Q: The target is a dinitrogenase iron-molybdenum cofactor biosynthesis domain-containing protein from Desulfuromonadales.

Target sequence: MLIAVATSSGQEVDLHFGKTSIFTLFDVTEQSVCRLNEVEVAQYCTSDPNHTEHEQRFSAIAKCLDGCRAVVCVQIGDLPRMSLAEAGIQAFTAQGPVEDALHNAFVLLSAGGC

Starting binder: GRRRLRRKYRRAARRIRNQFRRLRRRFSGRSARFARRLRRVYAFALYQFEQQFFNALESDDDELDDDAAERFIRRAARSVVSQLTAFANAQ

Folding the sequences together gives this model.
Amino acid sequence: MLIAVATSSGQEVDLHFGKTSIFTLFDVTEQSVCRLNEVEVAQYCTSDPNHTEHEQRFSAIAKCLDGCRAVVCVQIGDLPRMSLAEAGIQAFTAQGPVEDALHNAFVLLSAGGC
Amino acid sequence: GRRRLRRKYRRAARRIRNQFRRLRRRFSGRSARFARRLRRVYAFALYQFEQQFFNALESDDDELDDDAAERFIRRAARSVVSQLTAFANAQ
């Protein structure tokens, strides 16, 4: 199961969905968490006060996360969370160890019965 | 509006909590480790559900249709209840 994490170190969930320019991908099984690669993304939230077109920024991020079952971050707004859900990607919020967050997410995703 | 949505949220959160209590009773003969894992998964799942709802309530964005929000809340709660039950049964 492929899960993306907003992490600066690969060890801690410490980045907000909208503020990260990178996601680290993990292959998660019942027995293991395996770090794979990083994908670069354009930030969903920018410091530009006139920023618009959240849908276009979201679409670019969704392409980078293609094949992921979930995203883990410290925080995510409602619009991107719902847009991820429409793309079949469940968002989880967590802080602390990546391995703990990924284990909990895997359990919930596997129990959901696909 | 928002008053109706808050009532639906509270009802849904209660369903999740009640399912956790039922599972805790059903599997009360299991180890302390199992009980701690069940509580941790419950806390994690409930936190996810609450964060979704509180973000929606605090948003200045009124684009969320009330009927769509109610369906989303009901579906999310049903999914969490199912996930908790399957987790407990698989242990």

A: All structures and outcomes here come from computation rather than measurement, and real binding may differ.

Q: What do the binder changes V41->E, Q52->F, D61->E and L64->F do to the strength of the complex?

A: They are predicted to weaken it. Neither version settles into a reliable position on the target, so contacts cannot explain why. The starting binder remains the reference, the best design so far.

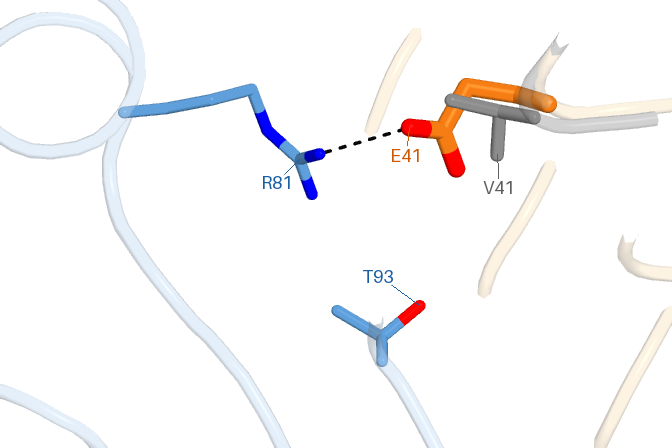
V41->E near target R81 and T93, with the old binder overlaid on the new pose (old side chain gray, new orange, target residues blue). Dashes in these pictures mark polar contacts in a single prediction; the text follows the consensus of the predictions, so the two can differ.

Q: Would E63->Q disrupt binding to the target?

A: No, predicted binding looks undisturbed. Removing this charge from the binder's third helix leaves the docking just as uncertain, and the change is not kept.

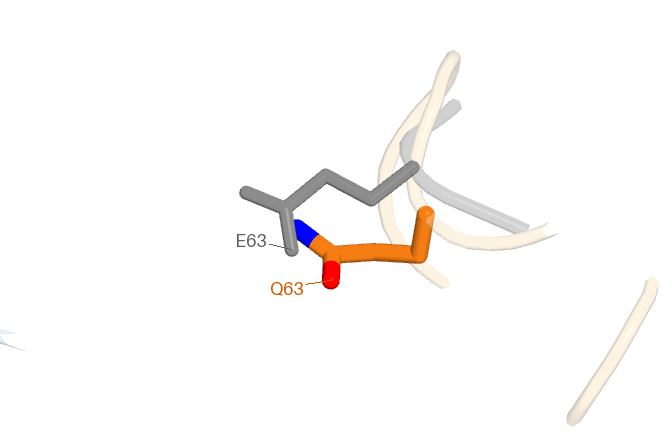
E63->Q, with the old binder overlaid on the new pose and no target residue near enough to draw.

Q: Is binding enhanced by the Q48->N variant?

A: No, it is predicted to be essentially unaltered. This shortens an amide side chain in the second helix, but the binder still has no dependable placement. The reference stands.

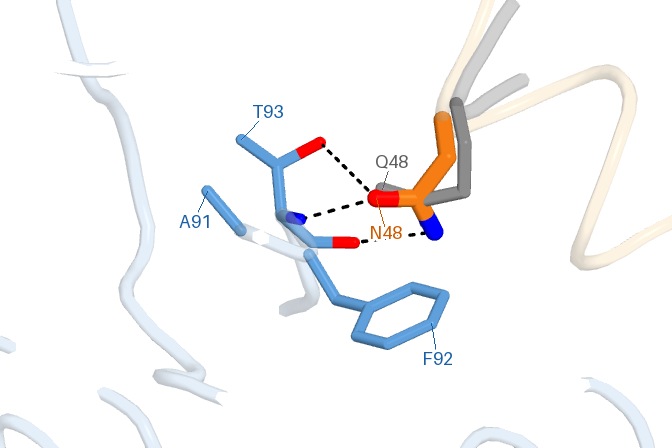
Q48->N with target A91, F92 and T93.

Q: What do F44->A, A45->S, Q52->K and S59->Q do to the complex?

A: They weaken it in the prediction and are dropped. The second helix loses a large aromatic group, among other things, but with both poses uncertain no cause can be assigned.

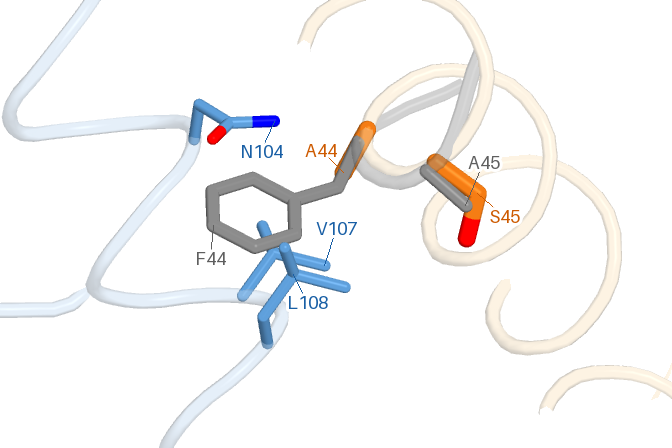
F44->A and A45->S near target N104, V107 and L108, with the old binder overlaid on the new pose.

Q: Would F44->L disrupt binding?

A: Yes, modelled binding suffers, so F44 stays. Leucine is hydrophobic too, which suggests that the ring's size or shape matters, although there are no trustworthy contacts to confirm it.

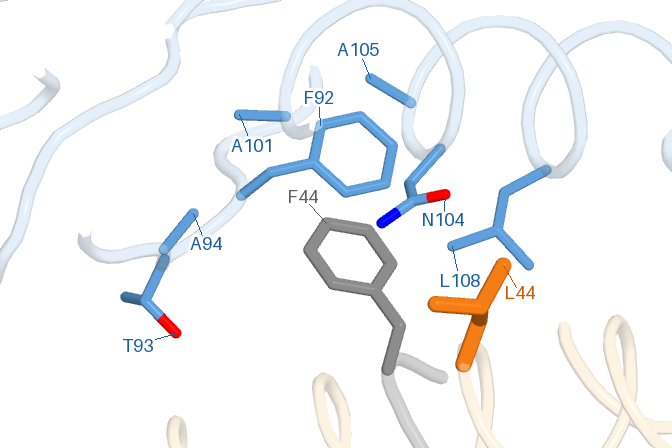
F44->L with target F92, A94, A101, N104, A105 and L108.

Q: Is binding enhanced by Q83->R?

A: No, the prediction barely moves. Adding a positive charge to the third helix leaves the binder's placement unresolved, and the change is set aside.

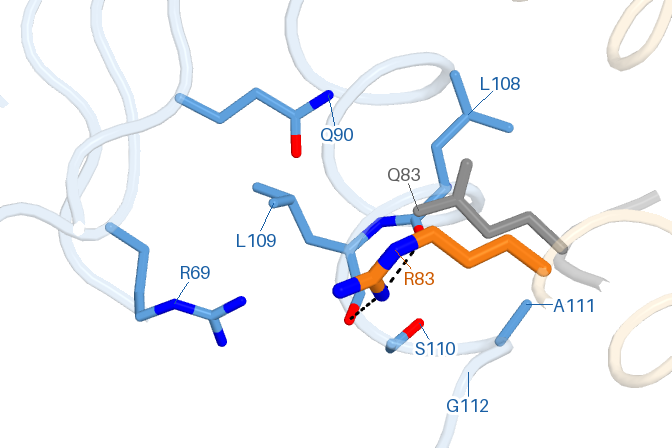
Q83->R with target residues including L108, A111 and G112.

Q: What does R40->S do to the strength of the complex?

A: It is predicted to strengthen it greatly. The binder now docks in a well-defined way, with S40 in its second helix hydrogen-bonding to N104 on a target helix. The long, charged arginine probably obstructed a close approach that a small hydroxyl side chain allows. This becomes the reference.

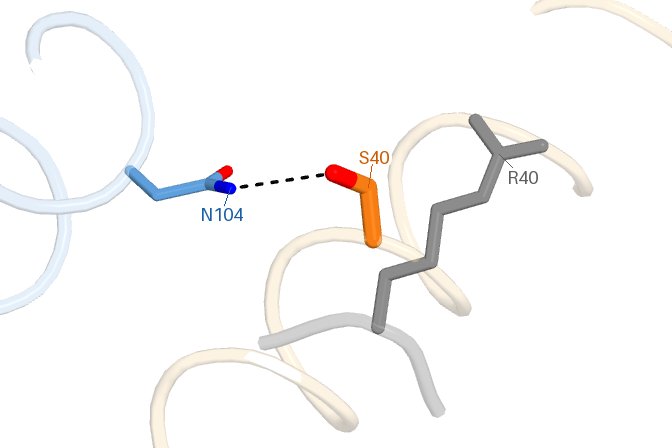
R40->S with target N104.

Q: Would Q83->A disrupt binding?

A: No, it enhances predicted binding. The glutamine lay against target L108 and A111 and hydrogen-bonded to the L108 backbone, whereas alanine only grazes these residues and V107. Meanwhile, binder F44 gains contact with target A94. A smaller side chain may let the binder seat better, outweighing the lost bond. A83 is carried forward.

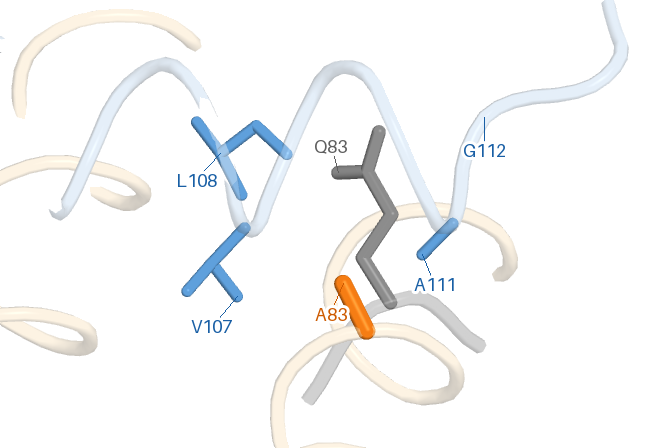
Q83->A with target V107, L108, A111 and G112.

Q: Is binding enhanced by the S59->N variant?

A: No, it is expected to stay about the same. Serine, in the second helix, hardly reaches target D78, while asparagine hydrogen-bonds to it. That bond may only replace one with water. The reference keeps S59.

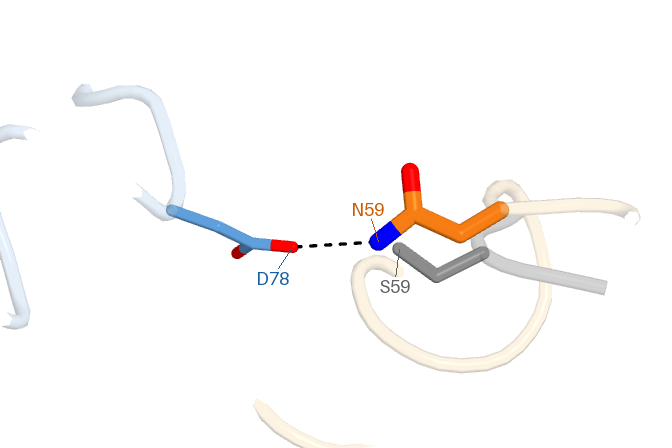
S59->N near target D78, with the old binder overlaid on the new pose.

Q: What does A86->M do to the complex?

A: Nothing notable in the prediction. Methionine reaches from the third helix to target A111, where alanine made no lasting contact. Binder N55 gains a hydrogen bond to target D78, but binder R37 loses its bond to target N104, so the effects may cancel. The change is not adopted.

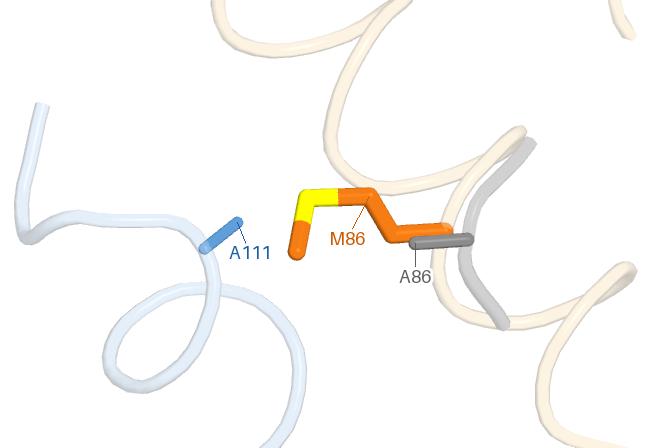
A86->M with target A111.

Q: Would S40->P, F44->L, Y47->H and Q51->Y disrupt binding?

A: Yes, predicted binding is severely disrupted, and the defined pose disappears. In the reference, S40 bonds to target N104 through both side chain and backbone, Y47 rests on target T93, and Q51 brushes it. F44 nestles between the target's strand (F92, A94) and helix (A101, N104, A105, L108). A helix-distorting proline and the loss of that ring are both plausible causes. The variant is discarded.

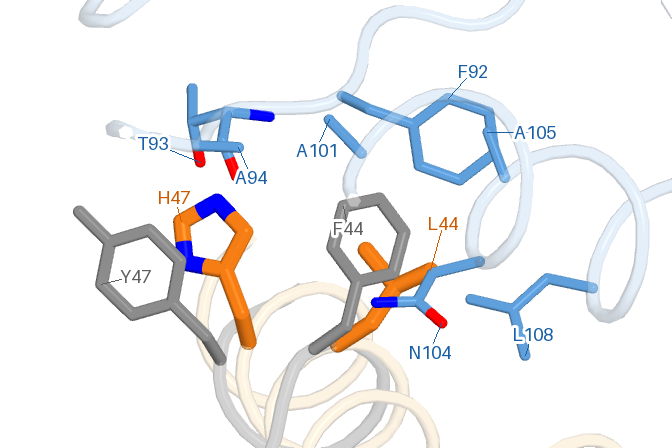
F44->L and Y47->H laid onto the earlier design's pose, with target residues including F92, T93, N104 and L108.

Q: Is binding enhanced by F44->T, E58->Q, R75->N and F87->M?

A: No, it is sharply diminished in the model, with no reliable docking. Binder E58 and R75 had no lasting target contacts, while F87 lay against target V107. Small, polar threonine is unlikely to fill the space F44 occupied, though the other changes may contribute. None is kept.

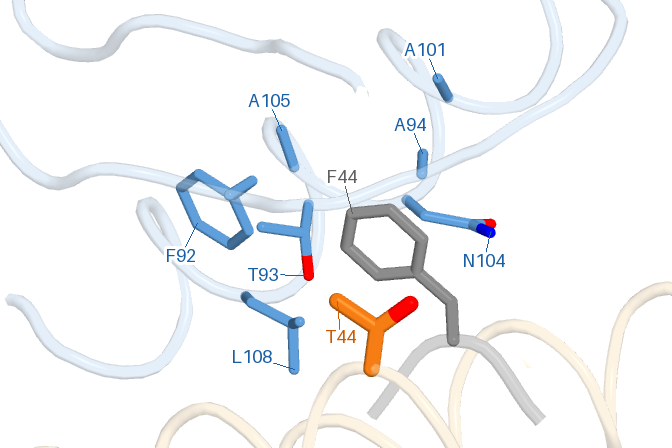
F44->T with target F92, A94, A101, N104, A105 and L108.

Q: What do R37->W, F44->N, A45->P and E58->D do to the complex?

A: They are predicted to weaken it greatly, leaving its arrangement uncertain. Tryptophan replaces an arginine that hydrogen-bonded to target N104, and asparagine puts a polar group in the largely hydrophobic site of F44. Proline may kink the helix where A45 met target L108. The blame cannot be divided, and the reference stands.

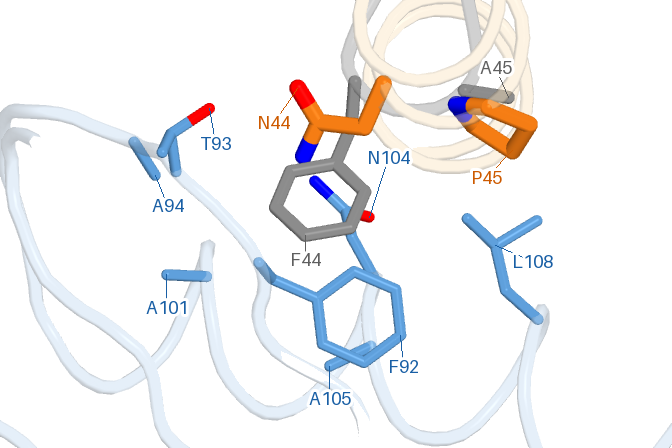
F44->N and A45->P laid onto the earlier design's pose, with target residues including F92, N104 and L108.

Q: Would Q48->N, Q52->E, N55->T and E58->R disrupt binding?

A: No, they enhance computed binding. Like the glutamine before it, N48 lies against target F92 and bonds to the T93 backbone, but it also bonds to the T93 side chain. E52 gains a hydrogen bond to target Q90. Where N55 only skimmed target D78 and R81, T55 bonds to D78 and fits against D78, R81 and M82. R58 forms a salt bridge with D78, which the like-charged glutamate could not. Binder S59 and A83 also settle against target M82 and L108, respectively.

Better polar matching along the second helix probably helps, though no single change can be credited. This is the new reference.

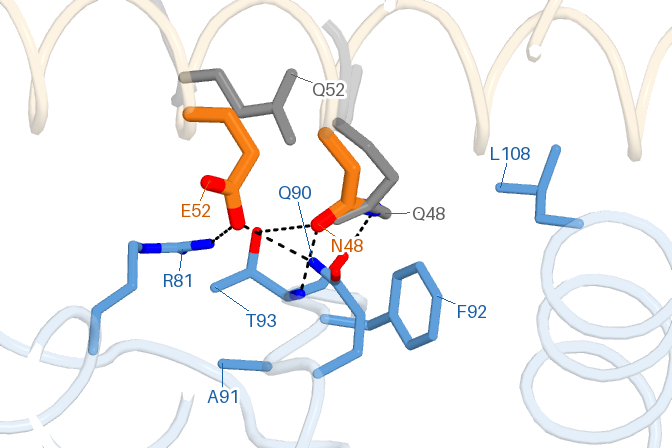
Q48->N and Q52->E with target R81, Q90, F92 and T93.

Q: Is binding enhanced by the variant with Y47->W, N48->S, E52->Q and F87->H?

A: No, predicted binding is greatly diminished. W47 hydrogen-bonds to target T93, where tyrosine simply rested, and H87 keeps contact with target V107. But S48, while still touching target F92, loses the bonds to T93, perhaps because it is too short. Q52 loses the bond to target Q90, and binder T55 leaves target M82. A looser hold on the target's strand may explain the drop. The changes are dropped.

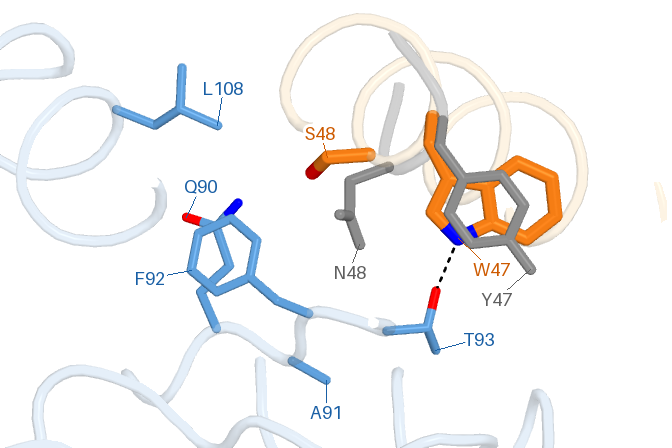
N48->S and Y47->W with target Q90, F92, T93 and L108.

Q: What do N48->D, E52->L, R58->Q and S79->G do to the complex?

A: They weaken it, as modelled. D48 keeps the asparagine's contacts and adds a salt bridge to target R81, while L52 trades the bond with target Q90 for packing against R81. Binder V41 and Y47 gain contacts too, and G79 loses only a faint touch on target G112. However, Q58 gives up the salt bridge to target D78, and binder T55 detaches from D78, R81 and M82. Releasing that target helix seems to outweigh the gains, so the reference is unchanged.

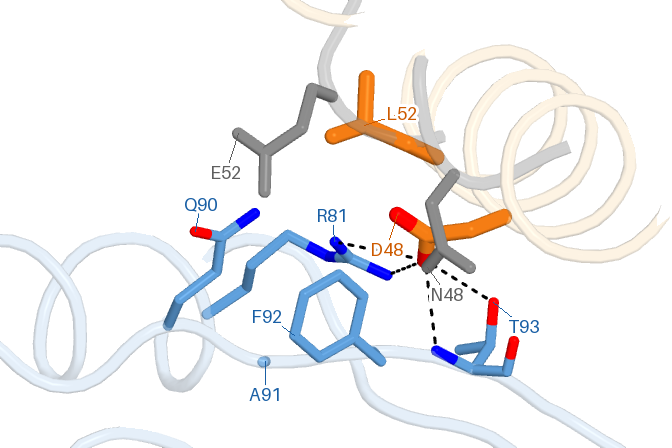
N48->D and E52->L with target R81, Q90, F92 and T93.

Q: Would V41->L, A77->G, S79->Q and A86->M disrupt binding?

A: No, binding is predicted to improve. L41 keeps valine's contact with target V107 and extends to N104. Serine 79 hardly reached target G112, but Q79 lies against A111 and G112 and hydrogen-bonds to the L108 backbone. M86 adds contact with A111, G77 stays clear of the target like the alanine before it, and binder E52 loses its bond to target Q90.

The longer side chains probably cover the end of this target helix more fully. Since A86->M alone made little difference earlier, it may not drive the gain. The whole set is carried forward.

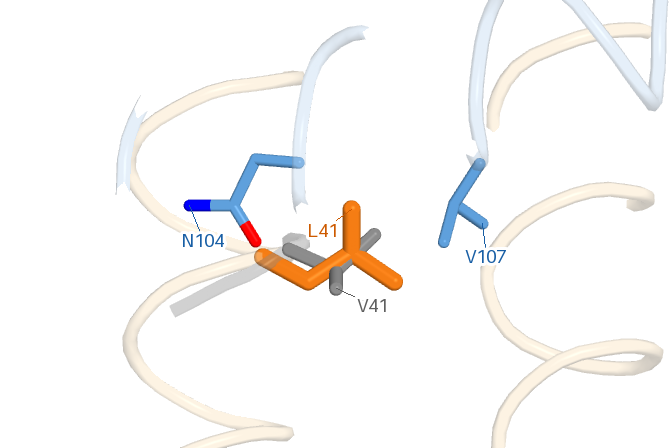
V41->L with target N104 and V107.

Q: Is binding enhanced by Y47->L?

A: No, it is essentially unaltered in the prediction. Leucine only brushes target T93, where tyrosine rested against it, and binder R37 regains a hydrogen bond to target N104. The ring appears dispensable here, but the reference retains Y47.

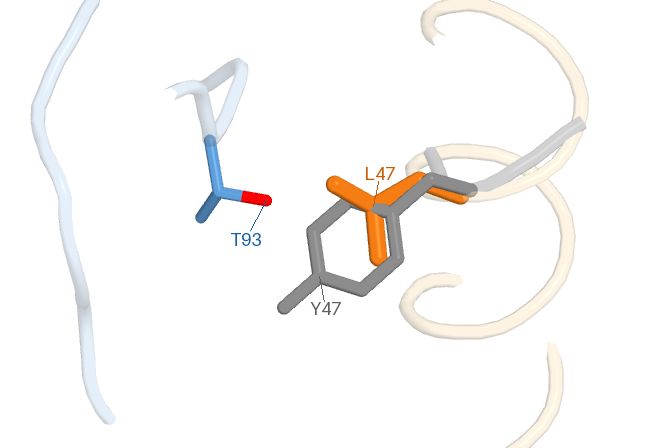
Y47->L with target T93.

Q: Which design comes out best overall?

A: The one carrying R40->S, V41->L, Q48->N, Q52->E, N55->T, E58->R, A77->G, S79->Q, Q83->A and A86->M. It has a well-defined modelled interface and is predicted to bind far better than the start.

Its sequence: GRRRLRRKYRRAARRIRNQFRRLRRRFSGRSARFARRLRSLYAFALYNFEQEFFTALRSDDDELDDDAAERFIRRAGRQVVSALTMFANAQ

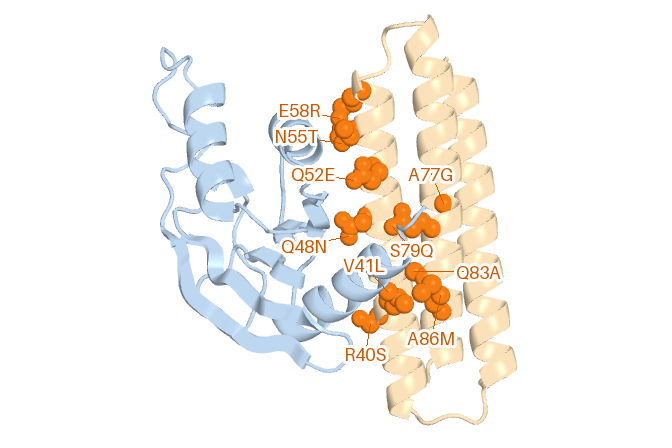
The whole final complex, target pale blue and binder pale orange, with side chains that differ from the start as orange spheres.

Q: What does this target want from a binder?

A: The predictions favor phenylalanine at binder position 44, between target F92 and A94 on the strand and A101, N104, A105 and L108 on the helix. Nearby they favor small side chains: serine at 40, bonding to target N104, and alanine at 83, against V107 and L108. Those are the positions where single changes improve the predicted binding.

Support for the rest comes from combined changes. The binder's hydrophobic L41, A45, M86 and F87 cover the target helix from N104 to A111, and Q79 bonds to its backbone. Further along the binder's second helix, the predictions favor polar partners: N48 bonding to target T93, T55 and positively charged R58 meeting target D78, and negatively charged E52, which pairs with target R81 in the final model.

They argue against replacing F44 or putting arginine at 40 and, less directly, against prolines in the second helix or giving up the contacts with target T93 and D78. An extra hydrogen bond, as at binder position 59, does not by itself promise a predicted gain.